Mutating a nanobody against a glyoxalase-family protein

The target is a glyoxalase/fosfomycin resistance/dioxygenase domain-containing protein, and the binder is a 124-residue nanobody. The site combines helical surface with neighboring loops and a little strand.

Target sequence: MSKPETVDEKQAAPMAPFHLAVPVHSMKEAKHFYGTILALQEGHGTTQYQIYNMWGHQLVIHDAGPTYRCLDLPVAHDEIPMPHFGVCLSVPEFQWLAKHLTTQRVTFHIKPHVRYEGTHGEQWKMFLKDPSGNNLEFKALRDATKLLAKYDV

Starting nanobody: QVQLVESGGSLVQPGGSLRLSCAASGRTYILNAMGWFRQAPGKEREFVAAIRFSGGTKNYADSAKGRFTLSRDNTKNTVYLQMNSLKPDDTAVYYCAALILNLEPSVAEHYLYWGQGTQVTVSS

Predicted structure:
Amino acid sequence: MSKPETVDEKQAAPMAPFHLAVPVHSMKEAKHFYGTILALQEGHGTTQYQIYNMWGHQLVIHDAGPTYRCLDLPVAHDEIPMPHFGVCLSVPEFQWLAKHLTTQRVTFHIKPHVRYEGTHGEQWKMFLKDPSGNNLEFKALRDATKLLAKYDV
Amino acid sequence: QVQLVESGGSLVQPGGSLRLSCAASGRTYILNAMGWFRQAPGKEREFVAAIRFSGGTKNYADSAKGRFTLSRDNTKNTVYLQMNSLKPDDTAVYYCAALILNLEPSVAEHYLYWGQGTQVTVSS
């Protein structure tokens, strides 16, 4: 009889891609930010939108006209800007990206830092704004298997 | 999240040929390109060749052009470096590397993932 399919247990199955569309006030400025500063691979696009590959997820920027600006709605804890989007990275990926963004002379809204150091809840975070004020968060957990873990604080 | 494993390094005589392979595993769907770098003792790591996954564009260092051929097996997430007309100057540890962003593939600092290396020695 055939053996169990145990090989799949050693290689994570691909997650279904997440899809997000965000408005921008200038396609030119946004394409510079997402395609050059972040260096995301471009997919299909028109004069009104552009698809990006964001760590295997689909990010779409849409022209929302020159007066669009994202309004920050910070939550009380640590003044985290809302809304925001981004990806969870491994710690080496996070550190590499932070160095790359520094080389690109990005102004961080919240600089790369570690929270809850030395605990199970240890995580790295950084926040950027795109040219329209949309908020990006990149984060890393020490153990990527803990994405949904509950921690004592 | 991506692991790279090189193989095929060995001792060959000058003028010989060798085929290196690099297999990628894990979250390979995030990769933009894979490439080869090499480092001889006491020297800095240098670019050899890279292939972008979208479009299949290949880049070669001047020292590799005409002698080395890079190819990819899309079904196995594997790239190959066919090295012909090998010279003693080609002696080095050859490293496979993988690029996730749309950055210049000849720049080592643009690569996040690296293999452990495979030794190539060209000697009589």

On the target, the helices contribute E93, W96 and H100, the loops P14, A39, Q41, W55 and G56, and the strand N53. Residues are numbered sequentially along each chain, not by an antibody scheme. Every structure and binding change here is computed by a model, not measured. Each step mutates the current lead, the best design so far, which at first is the starting nanobody.

The first step is S54R, in the binder's CDR2, where the serine only brushes the target's Q41. S54R likely makes the binder neither tighter nor looser, so it is not kept. The arginine rests against Q41 and hydrogen-bonds to the backbone of the target's E42. Restraining such a flexible side chain may cost as much as those contacts earn.

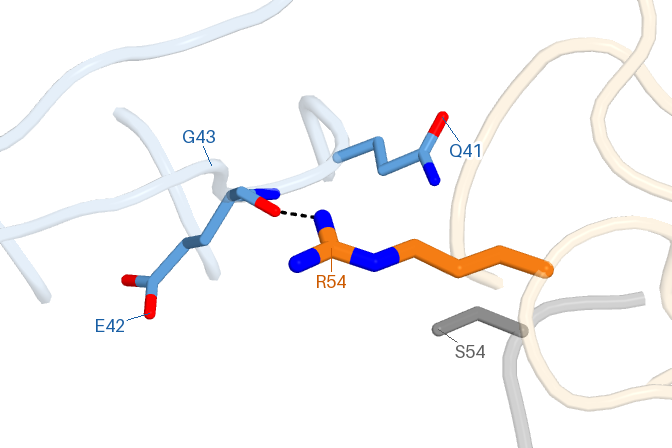
S54R beside the target's Q41, E42 and G43, with the old side chain in gray, the new one in orange and target residues in blue. These views use one predicted model apiece and draw its polar contacts as dashes; the text follows the consensus of the predictions, so the two can differ.

Next is G26L in CDR1, where the glycine has no consistent contact with the target. The model suggests that G26L is inconsequential for binding, and the lead stands. The leucine only grazes the target's Q11, probably too lightly to bury much surface.

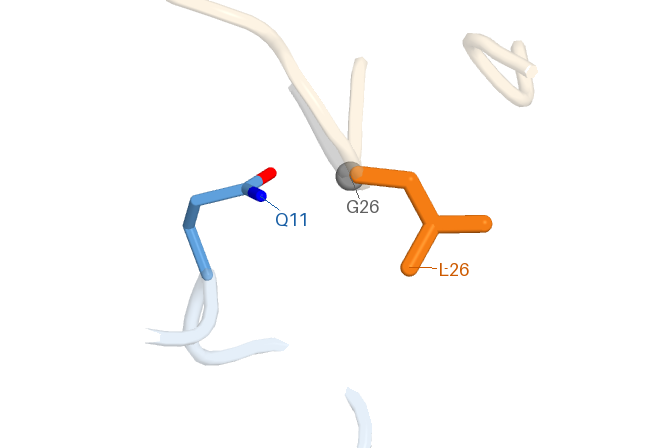
G26L with the target's Q11.

A108E adds a negative charge in CDR3, at an alanine that makes no lasting target contact. The A108E variant probably binds about as well as the current lead and is set aside. The glutamate finds no partner either.

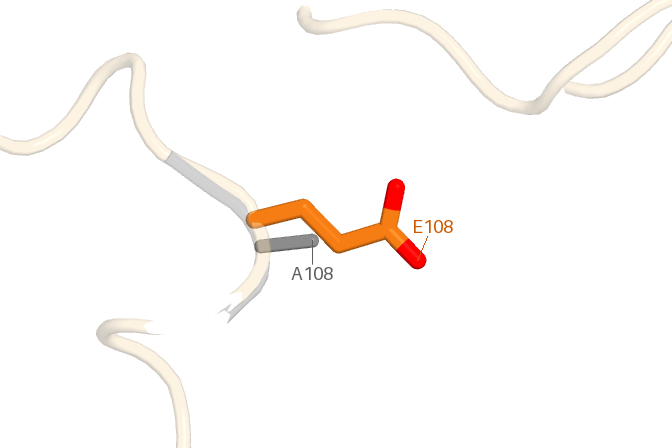
A108E, with no target residue near enough to be drawn.

Y113E replaces a CDR3 tyrosine that lies against the target's E93 and hydrogen-bonds to it. In this variant, the binder's predicted hold is weaker, so the tyrosine stays. The glutamate puts a negative charge beside E93, likely trading a hydrogen bond for repulsion. The binder's I30 gains contact with the target's G56, but its I100 and L103 lose the target's W55 and H100, respectively.

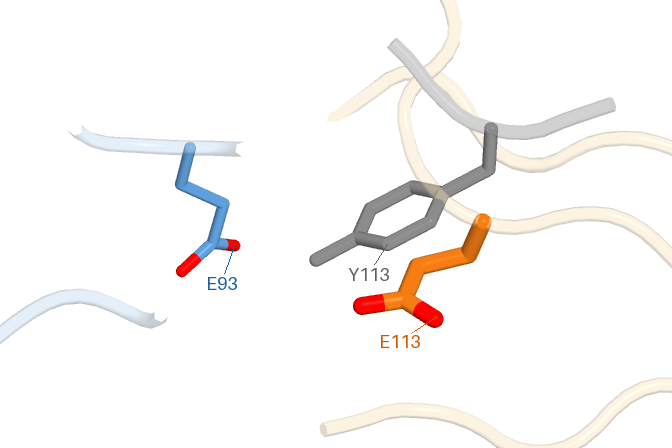
Y113E next to the target's E93.

The following step is Y29W+N102H+Y111L. In CDR1, Y29 touches the target's P14 and G56. In CDR3, N102 makes a backbone-to-backbone hydrogen bond with the target's A39, and Y111 skims W96. The combination likely makes a looser binder and is dropped. The tryptophan keeps P14 but loses G56, and the leucine still skims W96. The histidine preserves the backbone bond, which needs no particular side chain, and adds packing and a hydrogen bond with Q41. The lost G56 contact may matter, but no single mutation can be blamed.

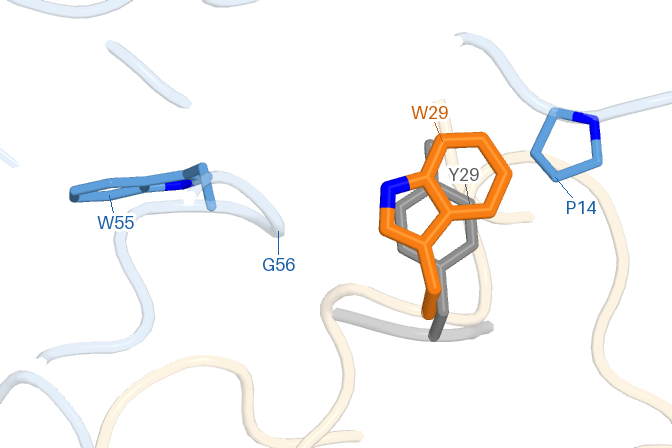
Y29W with the target's P14, W55 and G56.

S54Q returns to the serine at the fringe of the target's Q41. It seems from the model that S54Q makes no real difference to binding, and serine stays. The glutamine leans on Q41 and hydrogen-bonds to it. As with arginine, the new bond may simply replace one that water already supplies.

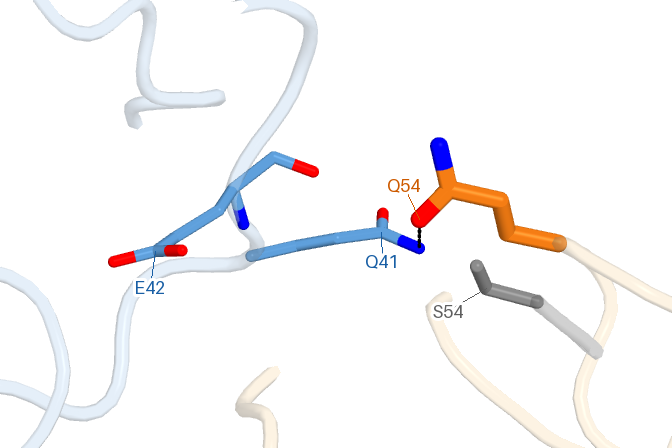
S54Q near the target's Q41 and E42.

Then comes R27K+L103D+E109D. The binder's R27 lightly touches the target's W55 and E93, L103 sits against A39, W96 and H100, and E109 grazes W96. This variant probably binds far worse and is discarded. The model cannot place it with confidence, so there are no new contacts to read. Putting a charged aspartate on leucine's largely nonpolar patch is a plausible cause, though the other mutations may contribute.

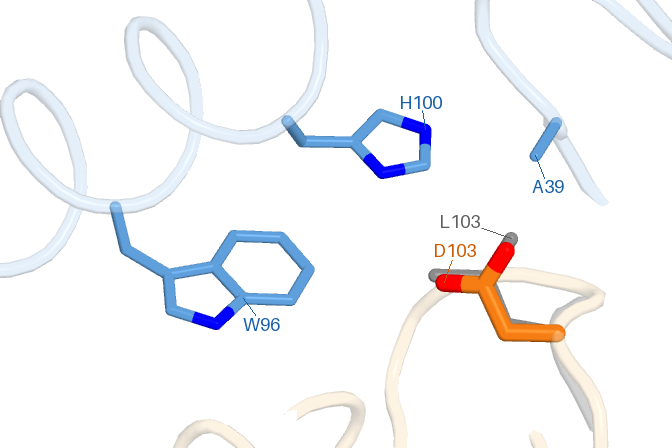
L103D with the target's A39, W96 and H100.

In R27Y+N32R+I100S, the binder's R27 again starts at the edge of the target's W55 and E93, N32 just reaches Q41, and I100 rests on W55. The predicted hold is much weaker, and the lead is unchanged. The arginine hydrogen-bonds to the target's N53, but the tyrosine makes no stable contact and the serine hardly reaches W55. The nanobody also shifts, and its Y113 stops packing against E93. Losing nonpolar cover on W55 could explain part of this.

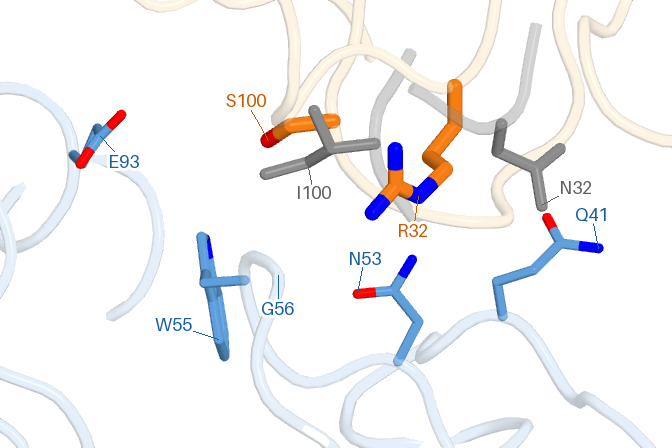
I100S and N32R among the target's Q41, N53, W55, G56 and E93.

L112A shortens a CDR3 leucine that contacts the target's E93 and W96. L112A likely makes the binder tighter, and it becomes the current lead. The alanine keeps W96 and gives up E93, while the binder's Y111 gains a backbone hydrogen bond to W96. A smaller side chain may let the loop settle closer to the helix, and it takes a greasy group away from a charged one.

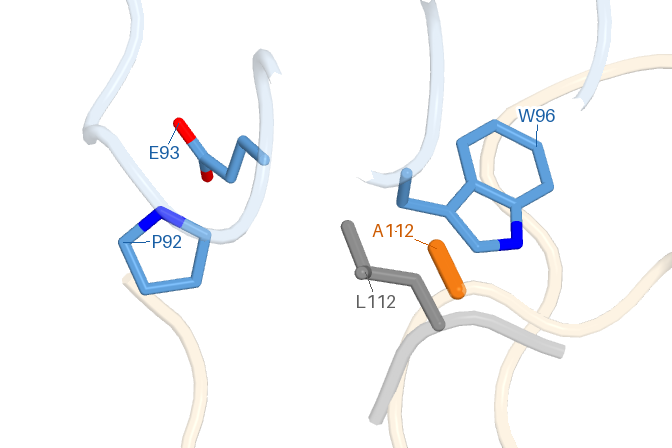
L112A against the target's P92, E93 and W96.

The next step is S54G+H110Y+A112L. In the current lead, S54 hydrogen-bonds to the target's Q41, H110 brushes W96 and H100, and A112 lies on W96. The set appears unfavorable to binding in the model and is not kept. The glycine loses Q41, the tyrosine stays as peripheral as the histidine, and the leucine regains E93. The binder's Y111 loses its backbone bond to W96, and I100 loses its contact there too. Undoing L112A is the natural suspect, though it is not isolated here.

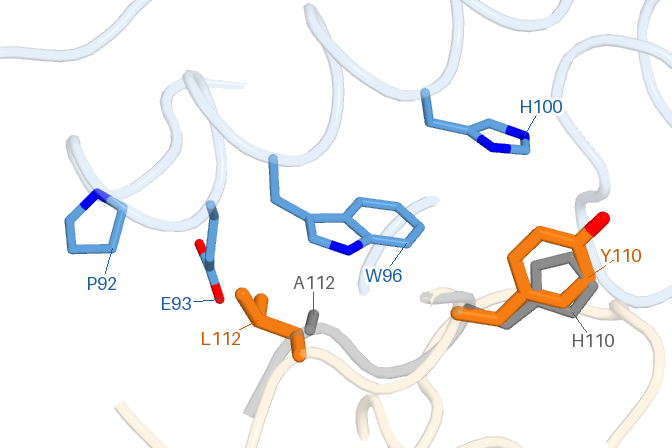
A112L and H110Y with the target's P92, E93, W96 and H100.

L101G removes a CDR3 side chain nestled among the target's A39, W55 and W96. The L101G variant probably binds far worse, so leucine stays. Glycine only skims A39, L40 and Q41, and the binder's I100 comes away from W96. The mutation likely empties a hydrophobic pocket and loosens the loop.

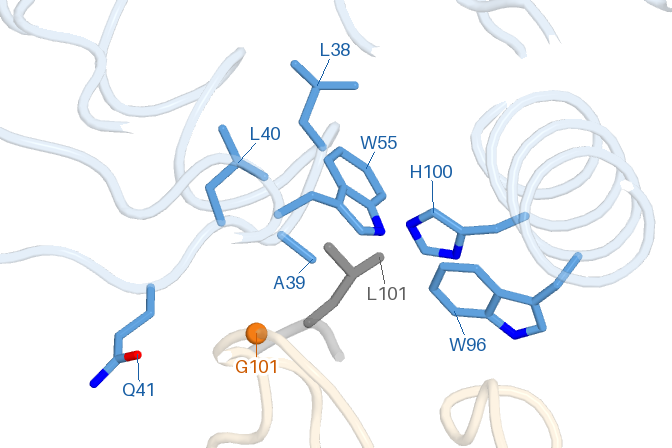
L101G amid the target's L38, A39, L40, Q41, W55, W96 and H100.

L101Y+E109L+Y113F changes the same leucine, along with E109 at the margin of the target's W96 and Y113, which hydrogen-bonds to E93. The binder's computed hold is far weaker, and the variant is dropped. No reliable pose emerges. Tyrosine may be too large for the space leucine fills, and phenylalanine lacks the hydroxyl to bond with E93, but these effects cannot be separated.

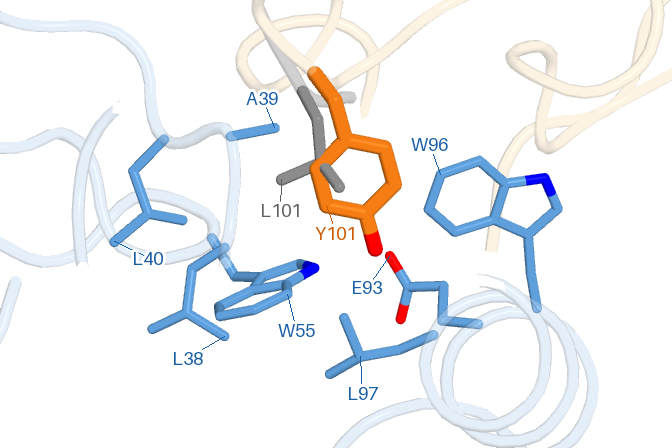
L101Y with the target's L38, A39, L40, W55, E93, W96 and L97.

N32I mutates a CDR1 asparagine in faint contact with the target's Q41 and N53. N32I likely gives a tighter binder, and it joins L112A in the current lead. The isoleucine settles against Q41, and the binder's I100 gains contact with E93. Glutamine has a polar tip but a nonpolar stem, which a compact hydrophobic side chain may cover well.

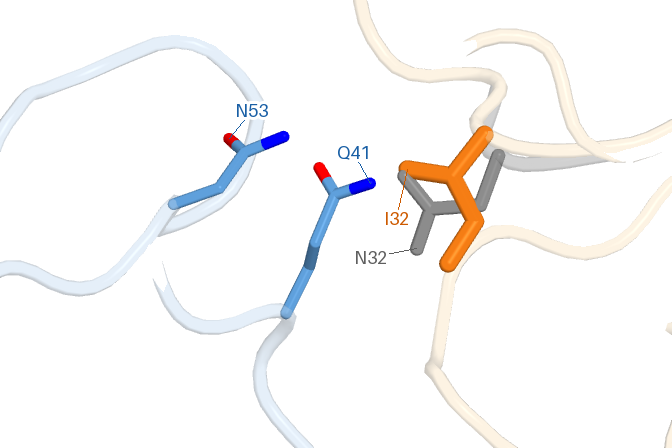
N32I beside the target's Q41 and N53.

L99Q+I100V+H110Y lies entirely in CDR3. L99 has no regular target contact, I100 touches the target's W55, E93 and W96, and H110 grazes W96. The model indicates that the trio is favorable to binding, and all three are carried forward. The glutamine stays clear of the target, the valine keeps only W55, and the tyrosine now lies against the target's H100. That ring contact may help, but H110Y also appeared in a variant predicted to be weaker, and the credit cannot be divided.

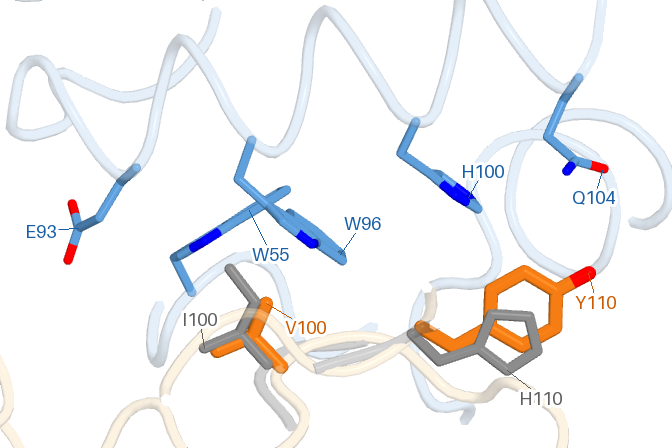
I100V and H110Y with the target's W55, E93, W96, H100 and Q104.

L103Y enlarges a leucine that now rests on the target's A39 and H100. The L103Y variant probably binds far worse and is discarded. The tyrosine keeps both contacts and adds a hydrogen bond to H100, while the binder's N102 picks up Q41. The contacts do not explain the drop, though the spot may suit leucine's shape and nonpolar character better.

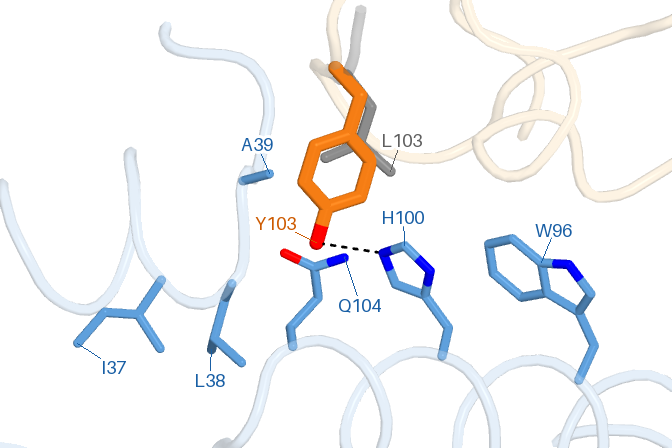
L103Y among the target's I37, L38, A39, W96, H100 and Q104.

S54H revisits the CDR2 serine, which in the current lead only brushes the target's Q41. The predicted hold is essentially unchanged, and so is the lead. Histidine makes the same glancing contact, consistent with a tolerant position on the rim.

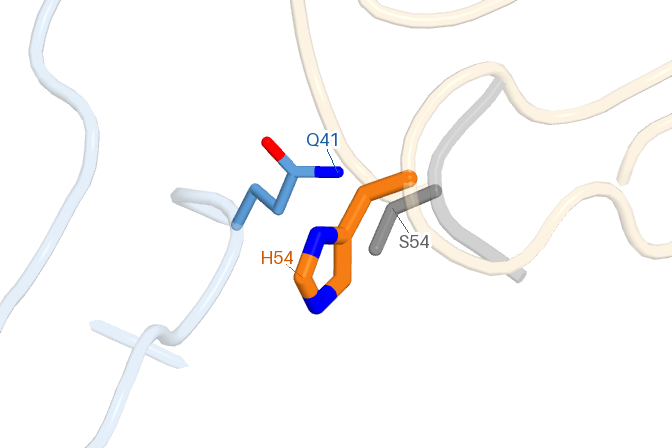
S54H near the target's Q41.

In I32L+L103H+Y113W, the binder's I32 starts against the target's Q41, L103 against A39 and H100, and Y113 hydrogen-bonded to E93. These mutations likely make the binder looser and are not kept. The new leucine retains Q41, and the histidine retains both neighbors while adding a hydrogen bond to H100. The tryptophan touches E93 without bonding to it. That lost bond and a more polar residue at 103 are both plausible costs.

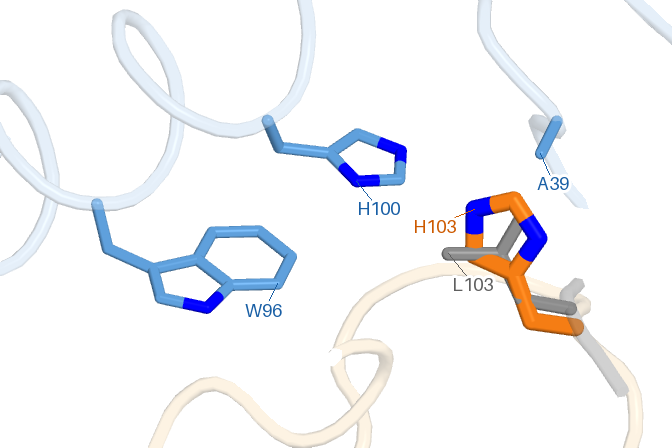
L103H with the target's A39, W96 and H100.

L101F puts an aromatic ring in place of the leucine between the target's A39, W55 and W96. It seems from the model that L101F is strongly unfavorable to binding, so the lead stands. The complex can no longer be modelled with confidence. Together with the glycine and tyrosine variants, this suggests a pocket that needs filling but has no room for a ring.

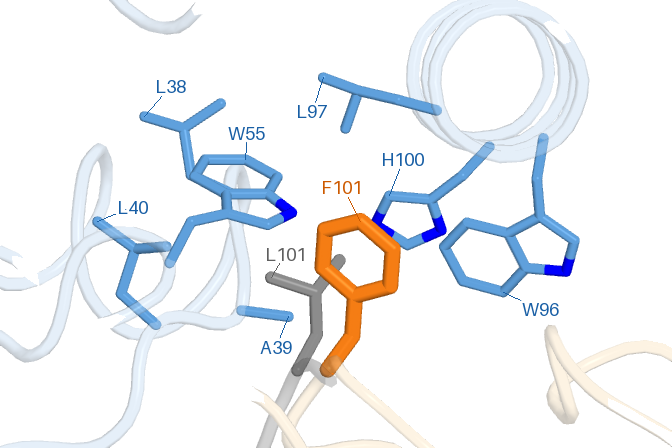
L101F amid the target's L38, A39, L40, W55, W96, L97 and H100.

The best design overall carries N32I+L99Q+I100V+H110Y+L112A. It is predicted to bind far better than the starting nanobody, with a confidently modelled interface.

Final nanobody: QVQLVESGGSLVQPGGSLRLSCAASGRTYILIAMGWFRQAPGKEREFVAAIRFSGGTKNYADSAKGRFTLSRDNTKNTVYLQMNSLKPDDTAVYYCAAQVLNLEPSVAEYYAYWGQGTQVTVSS

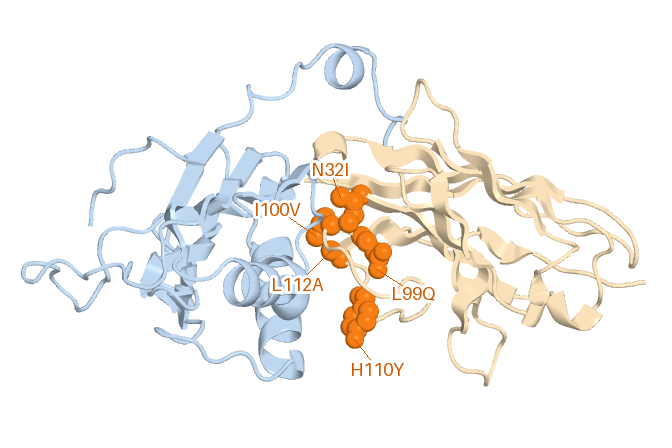
The final complex, with the target in pale blue, the binder in pale orange and the side chains that differ from the start as orange spheres.

For this target, the predictions favor a hydrophobic center of the right size. Binder positions 101 and 103 prefer leucine, the first among the target's A39, W55 and W96 and the second against A39 and H100. Between them, the backbone of 102 bonds to A39. Branched nonpolar side chains at binder positions 30 and 100 cover W55, and isoleucine at 32 suits Q41.

Along the target's helix, the predictions favor a small alanine at binder position 112, with the backbones of 109 and 111 bonding to W96. Tyrosine at 113 supplies a hydrogen bond to E93, which also forms a salt bridge with the binder's R27 in the final model. Tyrosine at 110 fits against H100, though its own contribution is unproven.

The modelled results argue against glycine or rings at 101, polar or bulky replacements at 103, leucine's bulk at 112 and negative charge facing E93. The mutations tried alone at 26, 54 and 108 bring no predicted gain, and an extra hydrogen bond is not by itself a sign of a better design.